Target, the tRNA 2-thiouridine synthesizing protein A (TusA) from Nitrososphaerota: MNFFLKIDQSLDVKGLVCPIPVLKTKQFISKMESGQVLEISATDPASKEDIPAWANRVGHEIIEVKEEDNHLKFILRKK

Starting binder, a 119-residue nanobody: QLQLVESGGGLVQPGGSLRLSCEASGFTVSSSSMYWYRQAPGKQRELVAFITSSGYIKYADSVKGRFTISRDNAKNTVYLQMNSLRPEDTAIYYCAKLSIEGRILEFYWGKGTPVTVSS

Predicted starting complex, target first:
């Protein structure tokens, strides 16, 4: 098993509001290859529930959900 | 130094319960994703459960409804409560911490605690 991964892509959706952060995440990750890791930065509080719910529904791996001082950070691995 | 120490494993009969503990030092358990993995003899490690720094929790399908991950920030410890144990739960159970440095994600593993479910 691989014990470390790299963040392959980063998506900044800070300042955007529901439903835009999850829609942009969906569009962005659709262009990535399976197994690649995406970092997402968001500010809309709805993203805390919306992005994990979407990722879990479609089967992307959730690696981290973190609240930082003024934004949310998500780390996903494309299925 | 970063350290993860698992404890609470042992021999238990089918249907029994065990509570595993993972005591962390060198970092705060609420600052990163924490994982439980298990490895049966001759098999690869498989995910059992994880809890993210924000508190999002996910379980492997095979343990849903039987296992509960939790953390106690005052004790800097992550737990795995295992109920309704089955022989197929027999494995070495590992606690793991996700470390993020720049763009590198790395798992730091404890030494494991063995669990045997057998009559």
């Amino acid at each position: 098993m691989n014990f470390f991964l790299k963040i392959d892509q980063s998506l900044d959706v800070k300042g955007l509001v529901c439903p835009i952060p999850v829609l942009k995440t969906k569009q962005f990750i659709s262009k990535m290859e399976s197994g690649q890791v995406l970092e997402i930065s968001a500010t809309d509080p709805a993203s805390k529930e919306d992005i994990p719910a979407w990722a879990n529904r479609v089967g992307h791996e959730i690696i981290e959900v973190k609240e930082e001082d003024n934004h949310l950070k998500f780390i996903l691995r494309k299925k | 130094q970063l350290q993860l120490v698992e404890s609470g494993g042992g021999l238990v009969q089918p249907g029994g319960s065990l509570r595993l503990s993972c005591e962390a030092s060198g970092f705060t358990v609420s600052s990163s994703s924490m994982y439980w993995y298990r490895q049966a003899p001759g098999k690869q490690r498989e995910l059992v459960a994880f809890i993210t720094s924000s508190g999002y929790i996910k379980y492997a399908d095979s343990v849903k409804g039987r296992f509960t991950i939790s953390r106690d920030n005052a004790k800097n410890t992550v737990y795995l409560q295992m109920n309704s144990l089955r022989p197929e739960d027999t494995a070495i159970y590992y606690c793991a911490k996700l470390s993020i440095e720049g763009r590198i994600l790395e798992f730091y593993w404890g030494k494991g605690t063995p669990v045997t479910v057998s009559s």

The site combined the target's N-terminal stretch, Met1 to Ser10, with its strand from Ile62 to Glu67, nearby Ile75, and the helix residues Pro52 and Asn56. The binder's CDR3 paired with the N-terminal stretch, while CDR1 and CDR2 met the Ile62 strand. Numbering is sequential along each chain and follows no antibody scheme. All structures and effects on binding were computed, with each verdict reflecting how a prediction rated the interface, and nothing was measured.

The first variant, p.Arg103Gly, removed a long side chain from the binder's CDR3. Arg103 had rested against target Ile7 and hydrogen-bonded to that residue's backbone and to target Ser10. Predicted binding trailed far behind that of the parent sequence, meaning the best design so far, here the starting one. The variant could not be placed reliably on the target. Lost side-chain contacts and a more flexible loop were both plausible causes.

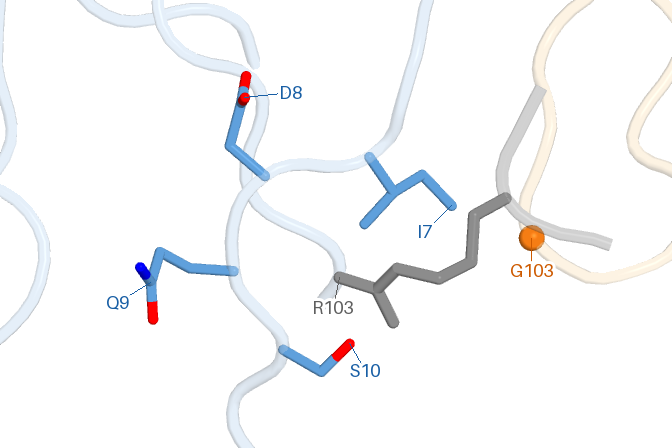
The p.Arg103Gly replacement beside target Ile7 to Ser10, with the old side chain in gray, the new residue in orange and target residues in blue. Each close-up shows one of several predicted models, with close polar atoms joined by dashes; the discussion ignores those that don't recur across predictions.

In p.Leu105Val, the replaced CDR3 leucine had paired with the backbone of target Leu5 and nestled among target Leu5, Ile7, Ile63 and Ile75. Modelled binding deteriorated sharply. No trustworthy complex emerged, but the shorter, beta-branched valine probably fitted poorly into a hydrophobic patch that joined both halves of the site.

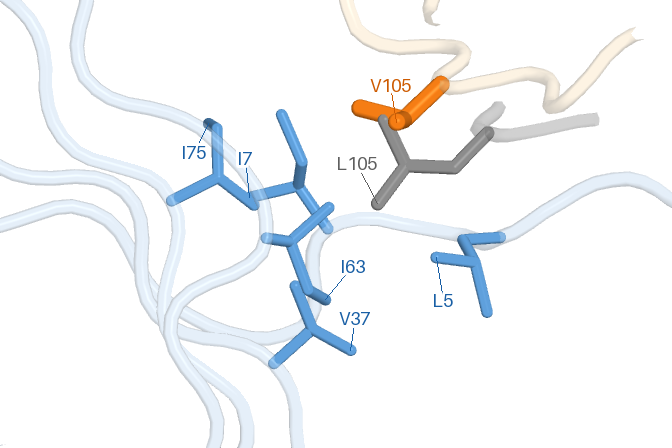
The p.Leu105Val replacement among target Leu5, Ile7, Val37, Ile63 and Ile75.

The p.Ser33Arg variant altered CDR1, where the serine had hydrogen-bonded to target Glu64 and the backbone of target Ile63. Against the parent sequence, it lost heavily on predicted affinity, and its position on the target was uncertain. Arginine can pair with glutamate, but this close to the target strand there was probably no room for it.

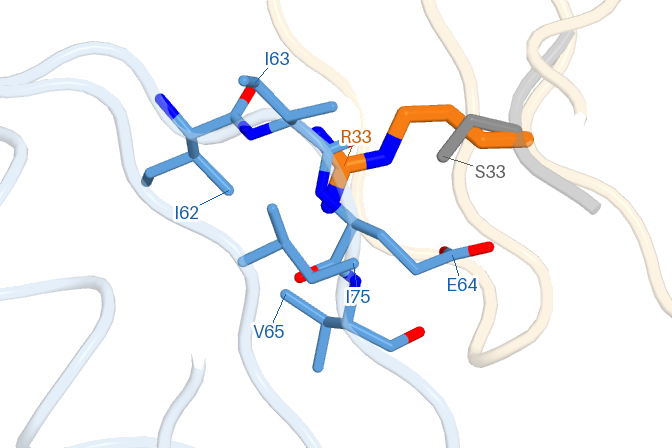
The p.Ser33Arg variant laid onto the earlier design's pose, near target Ile62 to Val65 and Ile75.

Next, p.Thr52Val exchanged a hydroxyl for a methyl in CDR2. Thr52 had lain against target Glu64 and Val65 and hydrogen-bonded to the latter's backbone. With this replacement, the complex was predicted to be much less stable, and no dependable arrangement was found. Because valine nearly matches threonine in shape, the missing hydrogen bond was the likeliest cause.

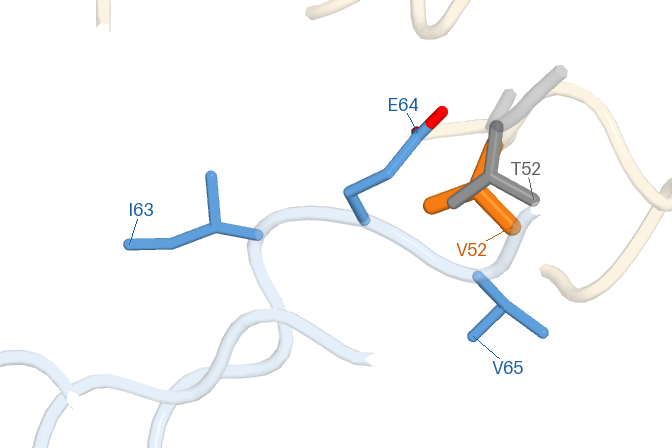
The p.Thr52Val replacement beside target Ile63, Glu64 and Val65.

With p.Ser54Asp, CDR2 received a negative charge. The serine had touched target Val65 and bonded to its backbone through both main chain and hydroxyl. The binder's hold was expected to loosen greatly, and the model settled on no clear binding mode. Aspartate cannot normally donate a side-chain hydrogen bond, and its charge may have been unwelcome near target Glu67 and Glu68.

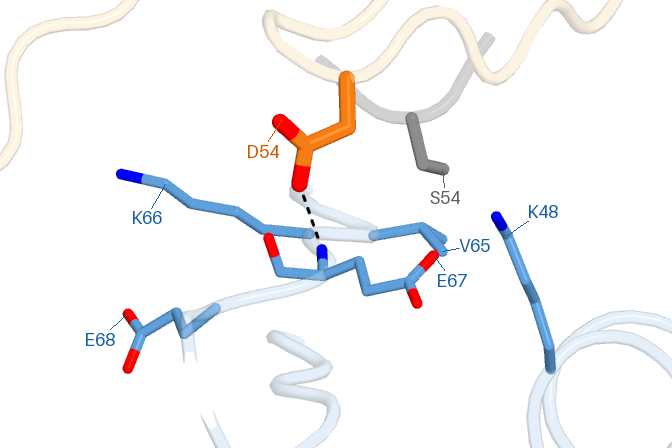
The p.Ser54Asp replacement near target Lys48 and Val65 to Glu68.

The p.Leu105Trp variant put a large aromatic ring where the binder's leucine had contacted target Leu5, Ile7, Ile63 and Ile75. Its computed binding fell far short of the parent sequence's, with no reliable geometry to inspect. Taken with the valine result, this suggested that the patch needed leucine's particular size and shape as well as hydrophobicity.

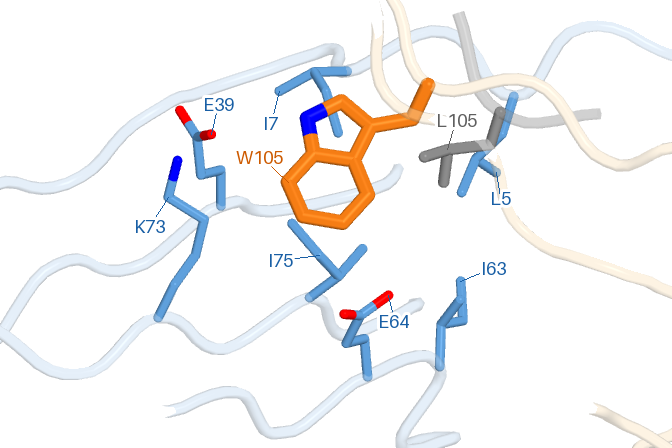
The p.Leu105Trp replacement with target residues including Leu5, Ile7, Ile63 and Ile75.

Back in CDR2, p.Ser54Lys placed a positive charge where the serine had hydrogen-bonded to the backbone of target Val65. Predicted binding worsened severely, and the binder's placement was again doubtful. Since both charges fared badly, the position probably disfavored larger, charged side chains of either sign.

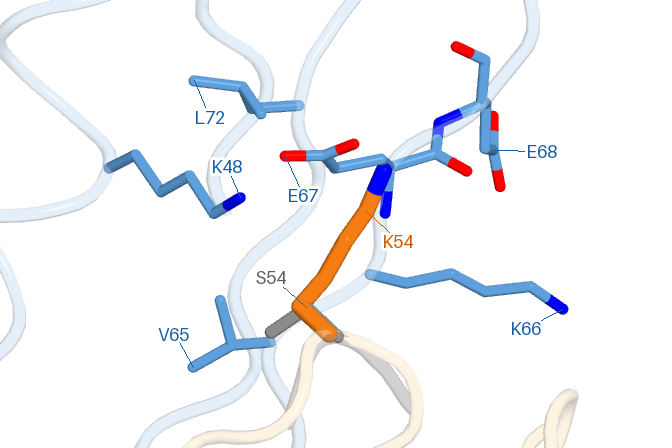
The p.Ser54Lys variant laid onto the earlier design's pose, near target Lys48, Val65 to Glu68 and Leu72.

The p.Ser33Ala variant removed the CDR1 hydroxyl that had bonded to target Glu64 and the backbone of target Ile63. Against the parent sequence, it won on predicted affinity by a wide margin. Ala33 kept the main-chain hydrogen bond to target Glu64, and binder Leu98 now leaned on that glutamate too. A small nonpolar group may have suited this tight spot because it avoided the cost of stripping water from a hydroxyl. This variant became the parent sequence.

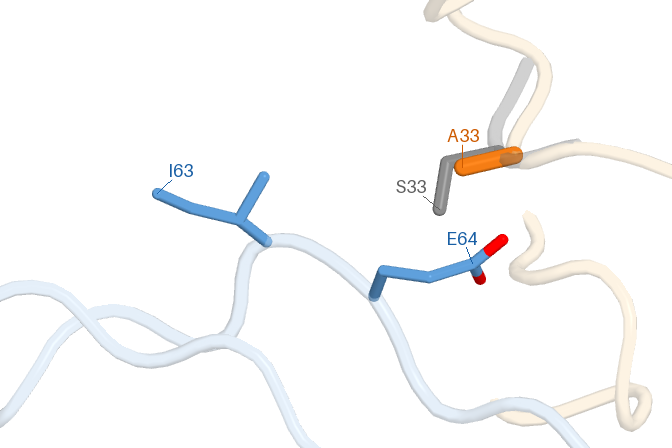
The p.Ser33Ala replacement beside target Ile63 and Glu64.

On that background, p.Ser53Gly removed a CDR2 side chain. Ser53 had hydrogen-bonded to target Glu64 through both backbone and hydroxyl, and also to the backbone of target Val65. The resulting complex was computed to be far less stable. Gly53 made main-chain bonds to both target residues, but the side-chain bond to Glu64 was gone. Having no side chain at all may have left the loop too flexible to sit firmly on the strand.

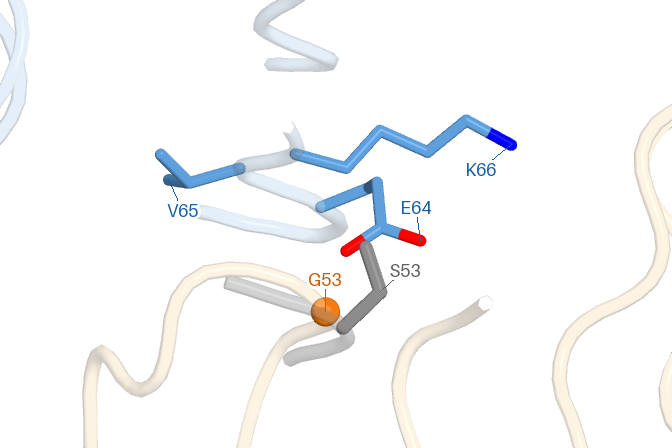
The p.Ser53Gly replacement beside target Glu64, Val65 and Lys66.

One position along, p.Ser54Ala took away the binder hydroxyl that had bonded to the backbone of target Val65. With alanine present, the binder's hold was predicted to tighten. Ala54 retained the backbone pairing and side-chain contact with target Val65 and also reached target Lys66. The hydroxyl thus seemed dispensable, and the trouble with aspartate and lysine was more likely their bulk or charge. The parent sequence now carried p.Ser33Ala + p.Ser54Ala.

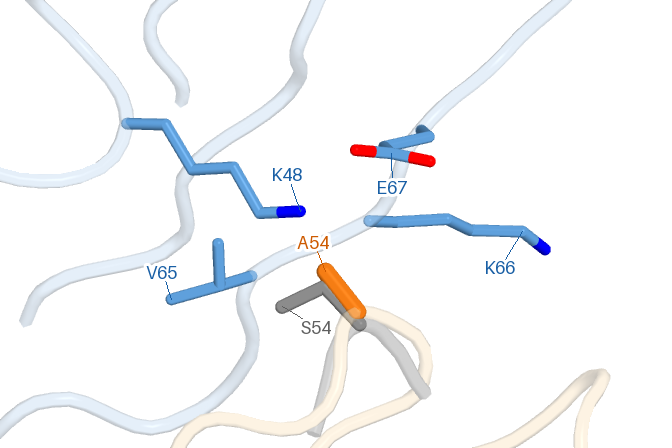
The p.Ser54Ala replacement near target Lys48, Val65, Lys66 and Glu67.

The p.Tyr35Thr variant shortened a CDR1 residue that had hydrogen-bonded to the backbone of target Ile63. Its modelled binding lagged far behind that of the parent sequence. Thr35 made no consistent contact with the target. Both residues carry a hydroxyl, but presumably only tyrosine held it far enough out to reach the strand.

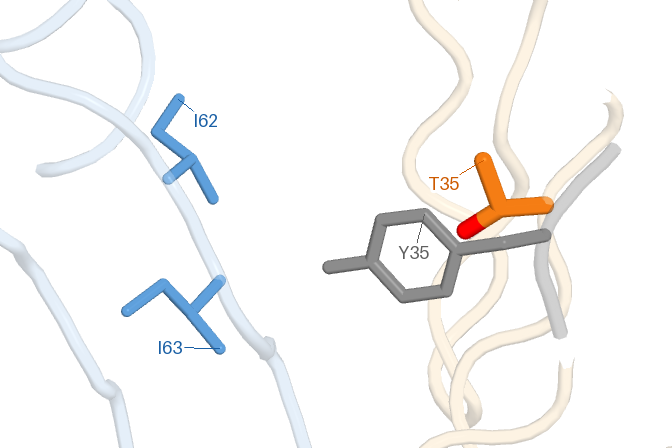
The p.Tyr35Thr replacement with target Ile62 and Ile63.

In p.Phe50Tyr, a hydroxyl was added to the CDR2 ring that had rested on target Ile62. Predicted binding remained comparable, so the parent sequence was kept. Tyr50 hydrogen-bonded to that isoleucine's backbone in place of the earlier packing, and binder Trp109 gained contact with target Met1. The gains and the loss may have roughly cancelled.

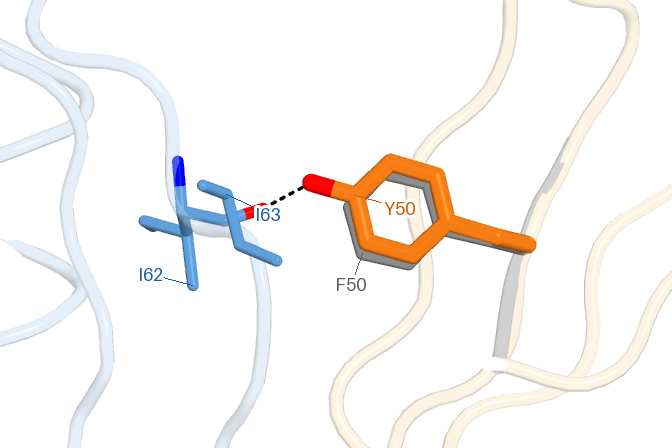
The p.Phe50Tyr replacement beside target Ile62 and Ile63.

At the same position, p.Phe50Asp swapped the ring lying against target Ile62 for a short acid. Against the parent sequence, this variant lost on computed affinity. Asp50 only grazed the isoleucine. Binder Thr52 and Lys58 lost their hydrogen bonds to the target's Val65 backbone and Asn56, respectively, and binder Ala54 came away from target Lys66. The ring therefore seemed to help seat the rest of CDR2.

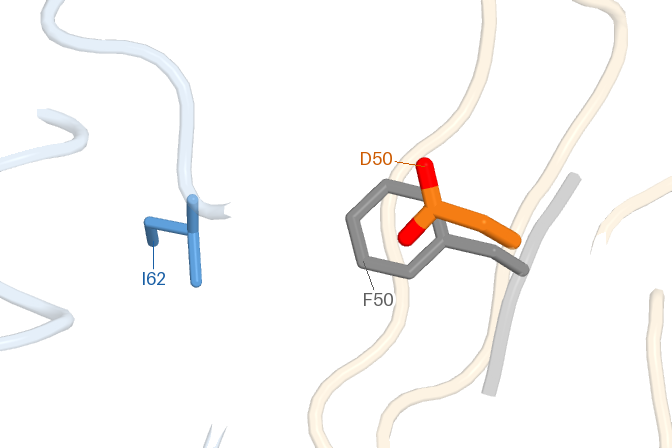
The p.Phe50Asp replacement with target Ile62.

The p.Arg103Gly replacement then recurred, now alongside both alanines. As before, the binder's arginine had engaged target Ile7 and Ser10. The complex was predicted to be less stable, though the drop was smaller than on the starting design. Gly103 kept only the backbone pairing with target Ile7, while binder Phe107 lost its backbone bond to target Phe3 and binder Trp109 lost contact with the same residue. The arginine probably helped hold a longer run of CDR3 against the target's N-terminus.

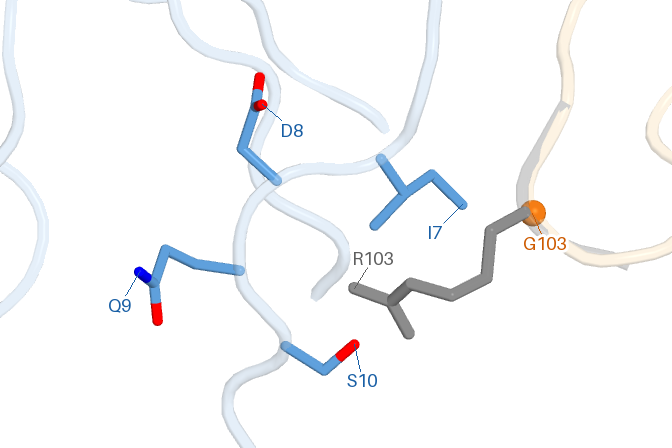
The p.Arg103Gly replacement with target Ile7, Asp8, Gln9 and Ser10.

Next door in CDR3, p.Gly102Arg replaced a glycine that had only brushed target Ile7. The binder's grip was expected to stay about the same, and the replacement was not kept. Arg102 found no lasting partner, presumably because it faced solvent. Binder Arg103 gained a salt bridge to target Glu39, without evident benefit.

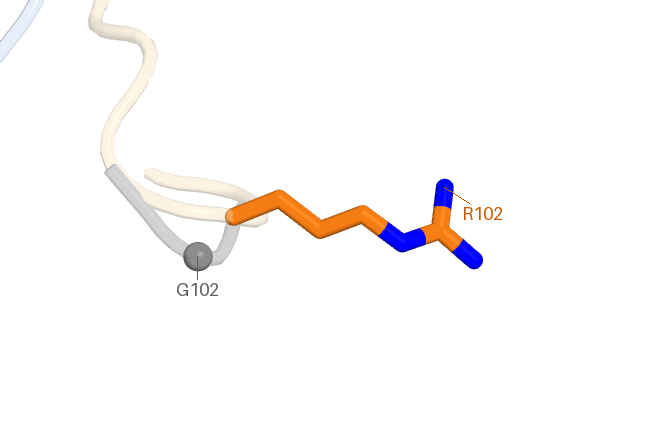
The p.Gly102Arg replacement, with no target residue near enough to be drawn.

The p.Ile104Val variant trimmed a CDR3 side chain that, in the parent sequence, lay against target Lys6. Its predicted binding resembled the parent's, and it was not carried forward. Val104 touched target Phe4 instead. Both side chains are beta-branched and suit an extended backbone, which may have mattered more than which neighbor they met.

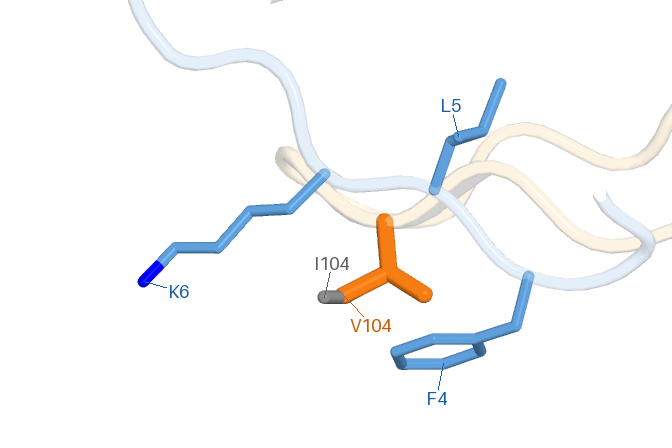
The p.Ile104Val replacement beside target Phe4, Leu5 and Lys6.

With p.Phe50Trp, the binder ring that had contacted target Ile62 was enlarged. Computed binding deteriorated steeply. Trp50 hydrogen-bonded to the isoleucine's backbone, but binder Thr52 lost its bond to the backbone of target Val65, and binder Ala54 and Tyr56 lost contact with target Lys66 and Val65, respectively. Tyrosine had made a similar bond without penalty, so the bulkier indole had probably pushed CDR2 out of position.

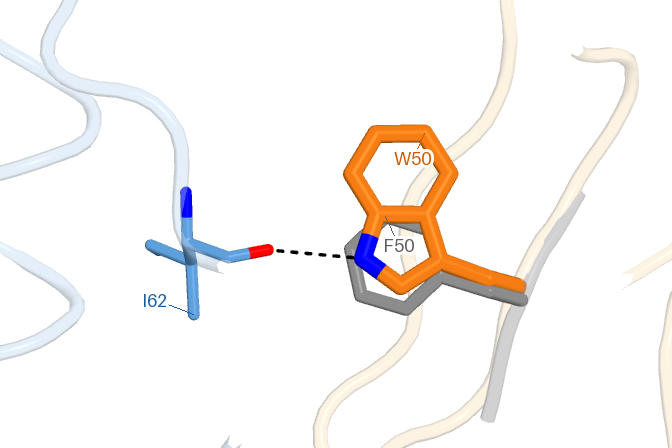
The p.Phe50Trp replacement beside target Ile62.

The p.Ser53Gln variant lengthened a CDR2 residue that, in this parent sequence, hydrogen-bonded to target Glu64 and Val65 and touched target Lys66. It tied on predicted affinity and was not adopted. Gln53 kept the main-chain bonds and the lysine contact, lost the side-chain bond to target Glu64, and gained one to the backbone of target Glu67. That Glu64 bond was thus apparently replaceable, and glycine had more likely suffered from flexibility or from offering nothing in exchange.

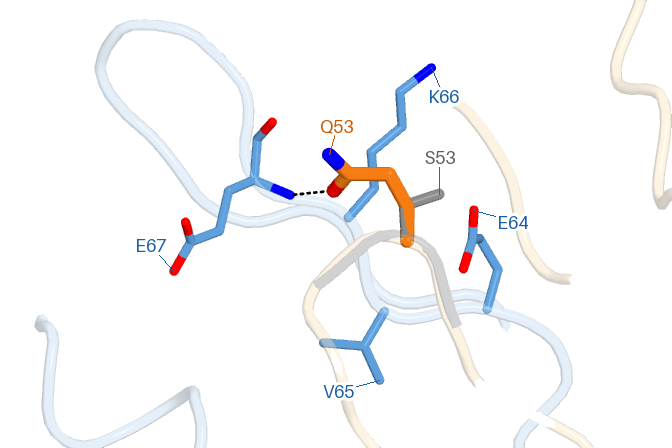
The p.Ser53Gln replacement alongside target Glu64 to Glu67.

The best design overall was p.Ser33Ala + p.Ser54Ala, predicted to bind far better than the start, although confidence in its modelled interface was only moderate. Its sequence was: QLQLVESGGGLVQPGGSLRLSCEASGFTVSSSAMYWYRQAPGKQRELVAFITSAGYIKYADSVKGRFTISRDNAKNTVYLQMNSLRPEDTAIYYCAKLSIEGRILEFYWGKGTPVTVSS

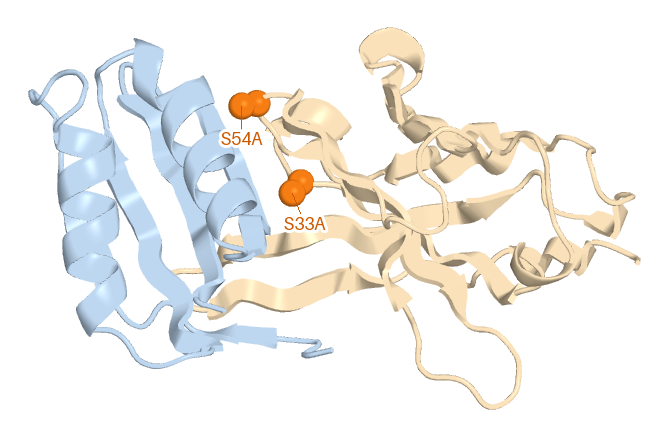
The whole final complex, with the target in pale blue, the binder in pale orange and the side chains changed by p.Ser33Ala + p.Ser54Ala as orange spheres.

For this target, the predictions favored a binder that hydrogen-bonded to exposed backbone on both halves of the site, supported by closely fitting side chains. Along the target's Ile62 strand, that meant small, uncharged residues at binder positions 33 and 54, with alanine the best tried at each. It also meant the hydroxyl of Thr52, the reach of Tyr35, a polar side chain such as serine or glutamine at 53, and phenylalanine or tyrosine at 50. Along the target's N-terminus, they favored binder Leu105 in the hydrophobic patch and Arg103 against target Ile7 and Ser10, while binder positions 102 and 104 each tolerated the replacement tried.

They argued against bulky or charged residues at binder positions 33 and 54, glycine at 53 or 103, threonine at 35, valine at 52, aspartate or tryptophan at 50, and shrinking or enlarging Leu105. A new hydrogen bond or salt bridge did not by itself raise predicted affinity, and fit against the target's strands seemed to count for more.